Designing a minibinder against a UvrD-like helicase C-terminal domain-containing protein

The target is a UvrD-like helicase C-terminal domain-containing protein from Actinomycetes, possibly a single domain of it.

Target sequence: MASVRDSPGLFAVRSSGGTDDVLAACRELLAHEGSVGLIAADARIPEWAKALTGAGIGYVAPGEETTYDTRLTLVPASLAKGLEYDYVVLDEPRAVVDGEPDERTGLRRLYVALTRAVSGLVVTHATPLPQQLLLPPPD

Starting binder sequence: MSEEERRRRERRRRLTLKAFDFLAEMASGNPDSSRLIKELVEEAMEEYPGDEELEEYYRFYNQ

Backbone model:
């Protein structure tokens, strides 16, 4: 049986009905030991700052030191490169892509956001995602 | 490398593969976007030499 520090990797994609669903994902991941990052398109960061404050969930900006009571970092996607968290909630991948002037830049930004977690990633979306294409099975 | 480092490396590899799936789903088919995904697969193959799953992604994007 794995300890909290040795929990298996988590990858989930969740439909969100609103801010409360994203905050619930953050609380779920904060129940584990370790750091949590909420990564969102730059334009959505003020909305999340207000939501976290209103919900009484402590958070810091990237580069600020976390504490026992504040293990969540609210991360603009543009600042995610080079950061690493045990767990990540990624808010609205479509907004991350669309927040850039061109699709290539947006997709690179999304790739960076998707790869910051070392233990678990939850992707939340309110905007419908394209149906995922499965690669053919190997062999 | 330590066991914990090995586990983190394996989890990053798995997330990297899933990230390619996400990018492929989000891309419009724009040639610049397709080149980006291919470039990222090539970068990952250098980080994980000999990885069979990455080689399959590479072949898929080089059809």
């Amino acid at each position: 049986m794995a300890s909290v520090r040795d929990s298996p990797g988590l990858f989930a994609v969740r439909s969100s009905g609103g801010t409360d669903d994203v905050l619930a994902a953050c609380r779920e991941l904060l129940a584990h030991e370790g750091s949590v990052g909420l990564i969102a398109a730059d334009a959505r960061i003020p909305e999340w700052a207000k939501a976290l404050t209103g919900a009484g969930i402590g958070y810091v900006a990237p580069g600020e030191e976390t504490t026992y009571d504040t293990r969540l970092t609210l991360v603009p996607a543009s600042l995610a490169k080079g950061l690493e968290y045990d767990y990540v909630v990624l808010d609205e991948p479509r907004a991350v892509v669309d927040g850039e002037p061109d699709e290539r830049t947006g997709l690179r930004r999304l790739y960076v956001a998707l790869t910051r977690a070392v233990s678990g990633l939850v992707v939340t979306h309110a905007t419908p995602l394209p149906q995922q294409l499965l690669l053919p099975p190997p062999d | 490398m330590s066991e914990e480092e090995r586990r983190r490396r394996e989890r990053r590899r798995r997330l990297t593969l899933k990230a390619f799936d996400f990018l492929a789903e989000m891309a419009s088919g724009n040639p610049d976007s397709s080149r980006l995904i291919k470039e990222l697969v090539e970068e990952a193959m250098e980080e994980y030499p000999g990885d069979e799953e990455l080689e399959e992604y590479y072949r898929f994007y080089n059809q």

All structures and effects on binding described here come from computation, not from measurement.

Step 1. What does Lys18Arg do in the binder's first helix? Prediction: the edit is beneficial. Lys18 rests against the target's Phe11, whereas Arg18 hydrogen-bonds to the target's backbone at Leu133 and lies against Pro137. Arginine keeps the positive charge but has more reach and more hydrogen-bond donors, which probably lets it engage the target's C-terminal tail. The edit is carried forward, and this design becomes the parent, the best so far, on which further edits are made.

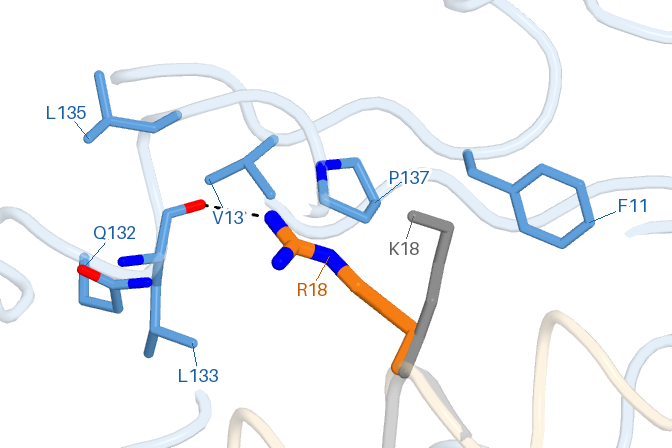
Lys18Arg, with the old side chain in gray, the new one in orange, and target residues including Phe11, Leu133 and Pro137 in blue. In every panel, a dashed line is a polar contact in that particular model; a bond that most other predictions lack is treated as absent in the text.

Step 2. How does Arg12Lys, earlier in the same helix, compare with the parent? Prediction: it is neutral. Arg12 has no consistent partner in the parent, while Lys12 forms a salt bridge with the target's Glu84. A charge pair near solvent may gain little over leaving both groups hydrated. The parent stays.

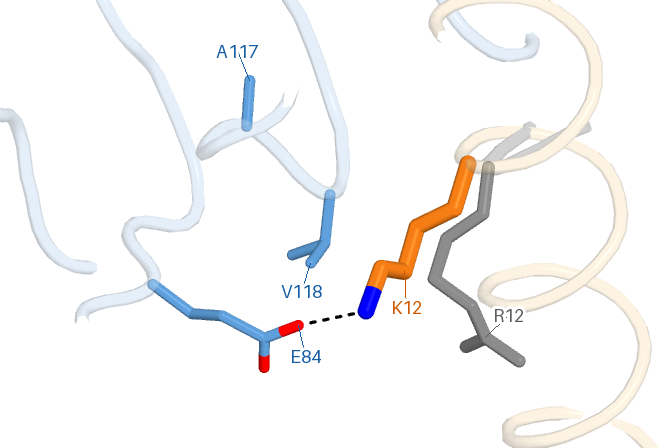
Arg12Lys with target residues Glu84, Ala117 and Val118.

Step 3. What follows from Asn30Tyr, in the loop between the binder's first two helices? Prediction: the effect is neutral. Asn30 hydrogen-bonds to the target's Glu103; the tyrosine instead lies against Glu103, Arg104 and Leu107. Elsewhere, binder Met26 reaches target Leu129 and Leu133, but binder Ser28 loses its backbone hydrogen bond to Glu103. Added packing and lost polar contacts may roughly cancel, and Asn30 is retained.

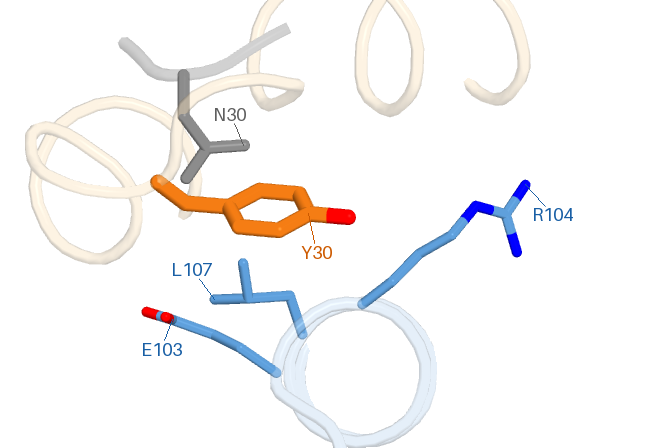
Asn30Tyr with target Glu103, Arg104 and Leu107, the old binder overlaid on the new pose.

Step 4. How does Met26Trp fare at the end of the first helix? Prediction: the edit is strongly deleterious. Met26 sits against the target's Pro93 and Arg94. Tryptophan keeps these and also touches Val97, Leu107, Leu110, Leu129, Pro130 and Leu133. Farther along the helix, however, binder Leu15 leaves target Leu121 and binder Ala19 leaves target Tyr111. The rigid ring probably fits this hydrophobic site only by disturbing how the rest of the helix sits. The edit is dropped.

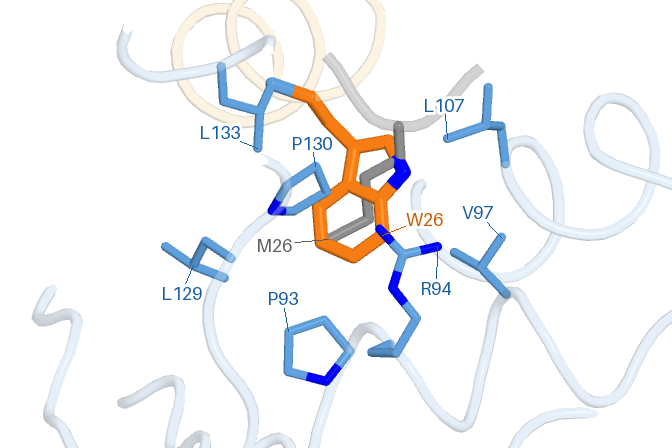
Met26Trp among target residues including Pro93, Arg94, Val97, Leu107 and Leu133.

Step 5. What is the effect of Arg14Lys in the first helix? Prediction: it comes out neutral. Neither the parent's arginine nor the new lysine holds a lasting contact with the target. Both are long, positive and suited to helices, so the exchange probably alters little. The parent is unchanged.

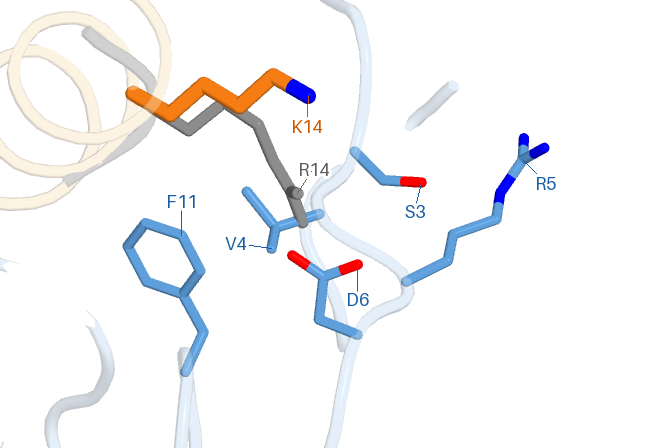
Arg14Lys with the target's Ser3, Val4, Arg5, Asp6 and Phe11.

Step 6. What happens with Leu23Ile, also in the first helix? Prediction: the edit is neutral. Leu23 nestles against the target's Leu107, Leu110 and Tyr111. Isoleucine keeps Leu110 and Tyr111 but misses Leu107, while binder Phe22 picks up Leu110 and binder Met26 picks up target Leu129 and Leu133. An aliphatic side chain of the same size seems acceptable here, with its neighbors perhaps making up for the different branching. Leu23 stays.

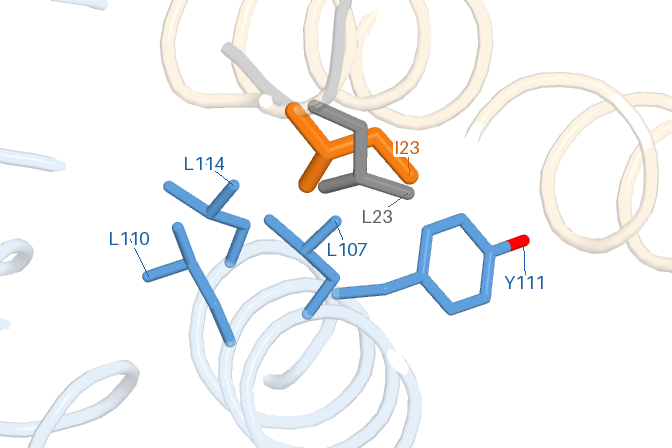
Leu23Ile with target Leu107, Leu110, Tyr111 and Leu114.

Step 7. What does Ala27Tyr do at the start of the binder's loop? Prediction: it is deleterious. Both side chains touch the target's Leu107, but with tyrosine the binder shifts. Binder Leu15, Ala19 and Glu25 lose their hold on target Leu121, Tyr111 and Pro130, respectively, and binder Asp32 comes close to the similarly charged target Glu103. There appears to be too little room for a large ring, and the parent keeps alanine.

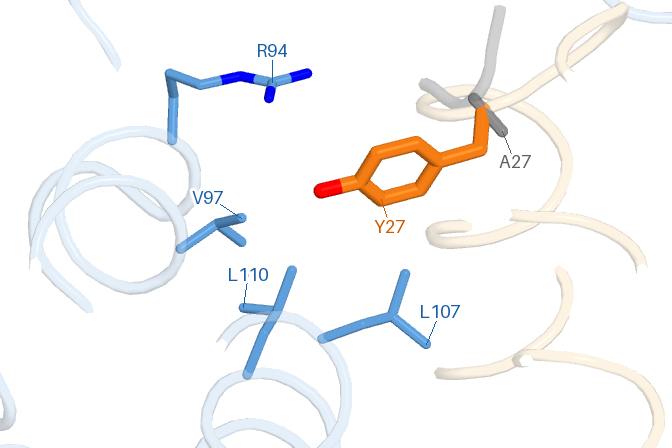
Ala27Tyr with target Arg94, Val97, Leu107 and Leu110, the old binder superimposed on the new pose.

Step 8. How does the design respond to Leu23Lys? Prediction: the effect is strongly deleterious. In the parent, Leu23 faces the target's Leu107, Leu110 and Tyr111. With lysine, the binder cannot be placed reliably on the target, so no new contacts can be described. The likely cause is the cost of taking a charged group out of water and setting it against a hydrophobic surface. The edit is not kept.

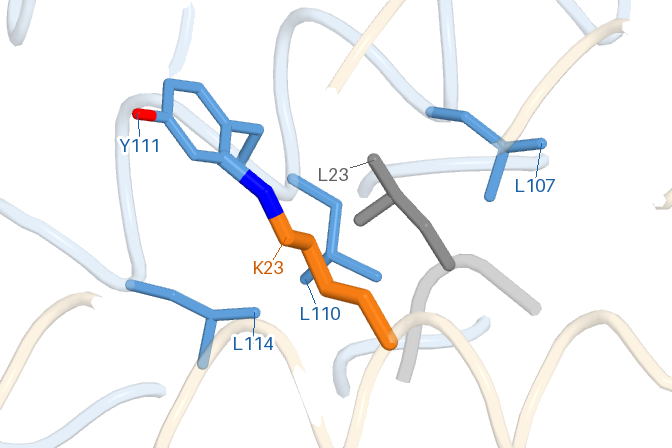
Leu23Lys shown with the target's Leu107, Leu110, Tyr111 and Leu114.

Step 9. What comes of Glu25Met, late in the first helix? Prediction: the result is neutral. Glutamate and methionine both lie along the target's Pro130, Gln132 and Leu133. This suggests that the contact relies on the carbon stretch the side chains share, with little need for the negative charge. Glu25 remains in the parent.

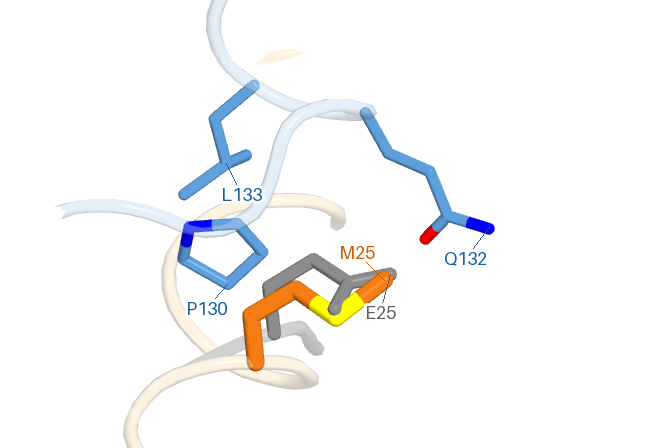
Glu25Met beside target Pro130, Gln132 and Leu133.

Step 10. Where does Leu23Phe leave the design? Prediction: this edit is strongly deleterious. Phenylalanine keeps leucine's contacts with the target's Leu107, Leu110 and Tyr111 and adds Leu114, but the binder moves. Binder Leu15 slides from target Leu121 toward Val118 and Ser119, and binder Ala19 and Glu25 part from target Tyr111 and Pro130. Taken with the isoleucine and lysine results, this suggests that position 23 needs a side chain that is both nonpolar and about the size of leucine. The parent stands.

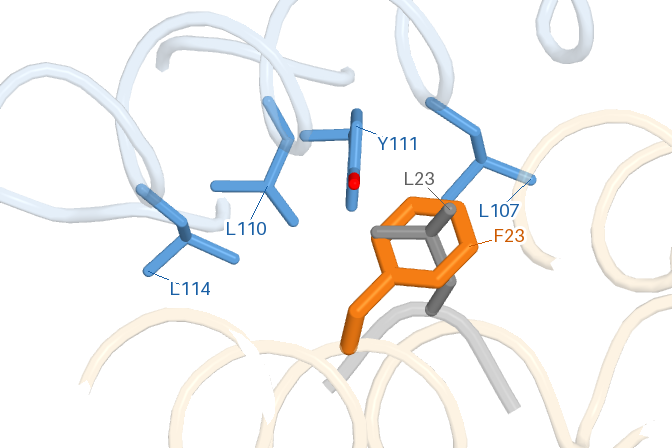
Leu23Phe against target Leu107, Leu110, Tyr111 and Leu114.

Step 11. What does Glu39Ile do in the binder's second helix? Prediction: it is strongly deleterious. Glu39 forms a salt bridge with the target's Arg104, which isoleucine only grazes. Binder Ser28 also loses its hydrogen bonds to target Glu103, and binder Asp32 its backbone hydrogen bond to Arg104. The salt bridge may therefore help to hold a wider polar network in place. Glutamate is retained.

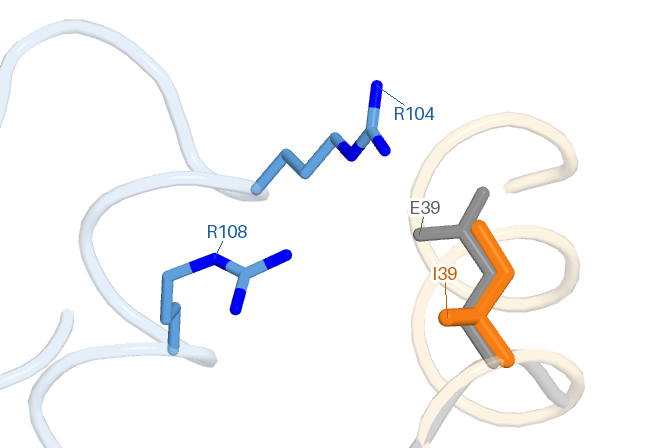
Glu39Ile with the target's Arg104 and Arg108.

Step 12. How does Leu40Phe, at the next position, compare? Prediction: the edit is deleterious. Leu40 leans on the target's Tyr111, and phenylalanine extends that contact to Leu107 and Arg108. Meanwhile, the hydrogen bonds from binder Ser28 and Asp32 to target Glu103 and Arg104 disappear, and binder Arg12 approaches the target's Arg116, another positive charge. The larger ring may nudge the binder out of its polar contacts. Leucine stays.

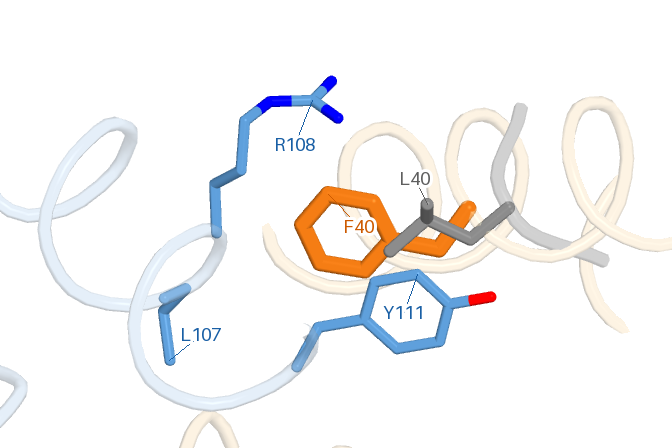
Leu40Phe with target Leu107, Arg108 and Tyr111.

Step 13. What is the effect of Phe20Met, midway along the first helix? Prediction: a deleterious one. Phe20 packs against the target's Tyr111, but methionine hardly reaches it. Binder Ser28 and Ser33 also lose their hydrogen bonds to target Glu103. A broad aromatic side chain probably supports the tyrosine better than a slender, flexible one. The parent keeps Phe20.

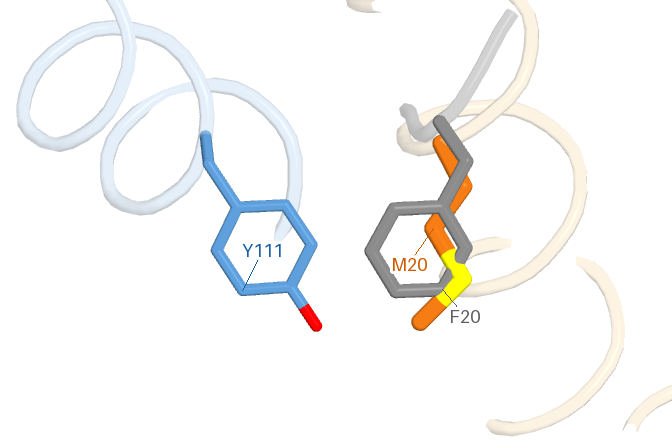
Phe20Met next to the target's Tyr111.

Step 14. How does Met26Glu fare? Prediction: it is strongly deleterious. Methionine touches the target's Pro93 and Arg94. Glutamate gives up Pro93, touches Leu110 and forms a salt bridge with Arg94. That pairing probably cannot repay the cost of placing a carboxylate in largely nonpolar surroundings. Together with the tryptophan result, this points to a site that suits a flexible hydrophobic side chain of moderate size. Met26 is kept.

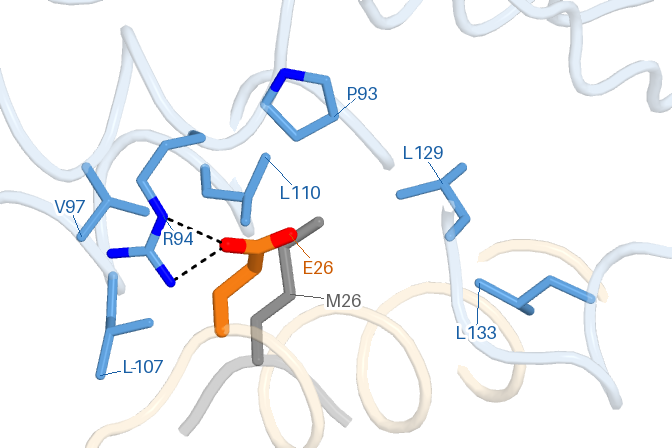
Met26Glu among target residues including Pro93, Arg94, Leu110 and Leu133.

Step 15. What follows from Thr16Ala in the first helix? Prediction: the edit is neutral. Threonine and alanine each only brush the target's Tyr111 and Thr115, so threonine's hydroxyl and methyl groups seem to contribute little to the interface. The parent does not change.

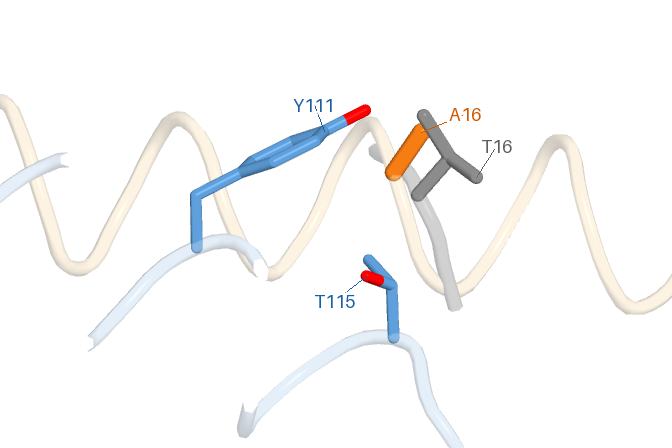
Thr16Ala with target Tyr111 and Thr115.

Step 16. What does Asp21Gln do in the same helix? Prediction: it is beneficial. Asp21 scarcely touches the target's Leu133, while the longer, uncharged glutamine settles against it. Glutamine also generally suits a helix better than aspartate, and either feature could help. Binder Met26 gains target Leu129 and Leu133, though it also does so in neutral steps, and binder Asp32 ends up near the negative charge of target Asp102. The edit is carried forward.

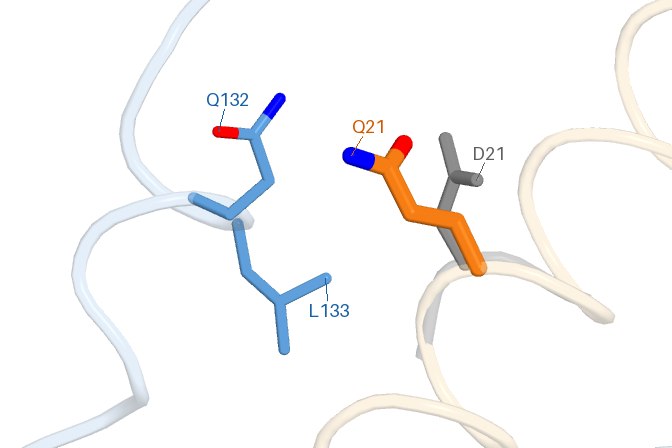
Asp21Gln with the target's Gln132 and Leu133.

The best design overall combines Lys18Arg and Asp21Gln. It is predicted to be a large improvement on the starting binder, and its interface is modelled with confidence.

Final binder sequence: MSEEERRRRERRRRLTLRAFQFLAEMASGNPDSSRLIKELVEEAMEEYPGDEELEEYYRFYNQ

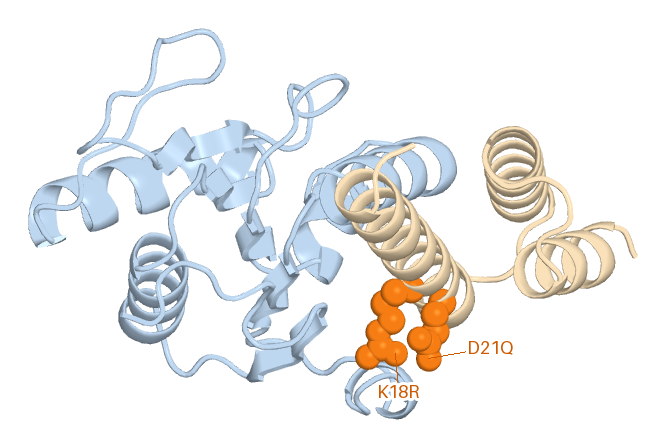
The final complex, with the target in pale blue, the binder in pale orange, and the side chains changed by Lys18Arg and Asp21Gln as orange spheres.

For this target, the predictions favor a closely fitted hydrophobic face on the binder's first helix. Binder Leu15, Ala19 and Phe22, none of them varied here, cover target Phe11, Leu114, Leu121 and Val123. Among the residues tried, binder position 23 does best with leucine or isoleucine against target Leu110 and Tyr111, position 26 with methionine beside target Pro93 and Arg94, and position 27 with a small alanine. Binder Phe20 and Leu40 are the preferred partners for target Tyr111.

Around that core, the predictions favor long polar side chains: arginine at binder position 18 to reach the backbone of the target's tail, glutamine at 21 against target Leu133, and glutamate at 39 to pair with target Arg104. The hydrogen bonds from binder Ser28, Asp32 and Ser33 to target Glu103 and Arg104 appear worth preserving. Binder positions 12, 14, 16, 25 and 30 tolerate the edits tried without gaining from them.

The predictions disfavor aromatic rings at binder positions 23, 26, 27 and 40, charges at 23 and 26, and loss of the ring at 20 or the acid at 39. A side chain that touches more of the target can still be predicted to weaken binding, so check what happens to the rest of the interface with each edit.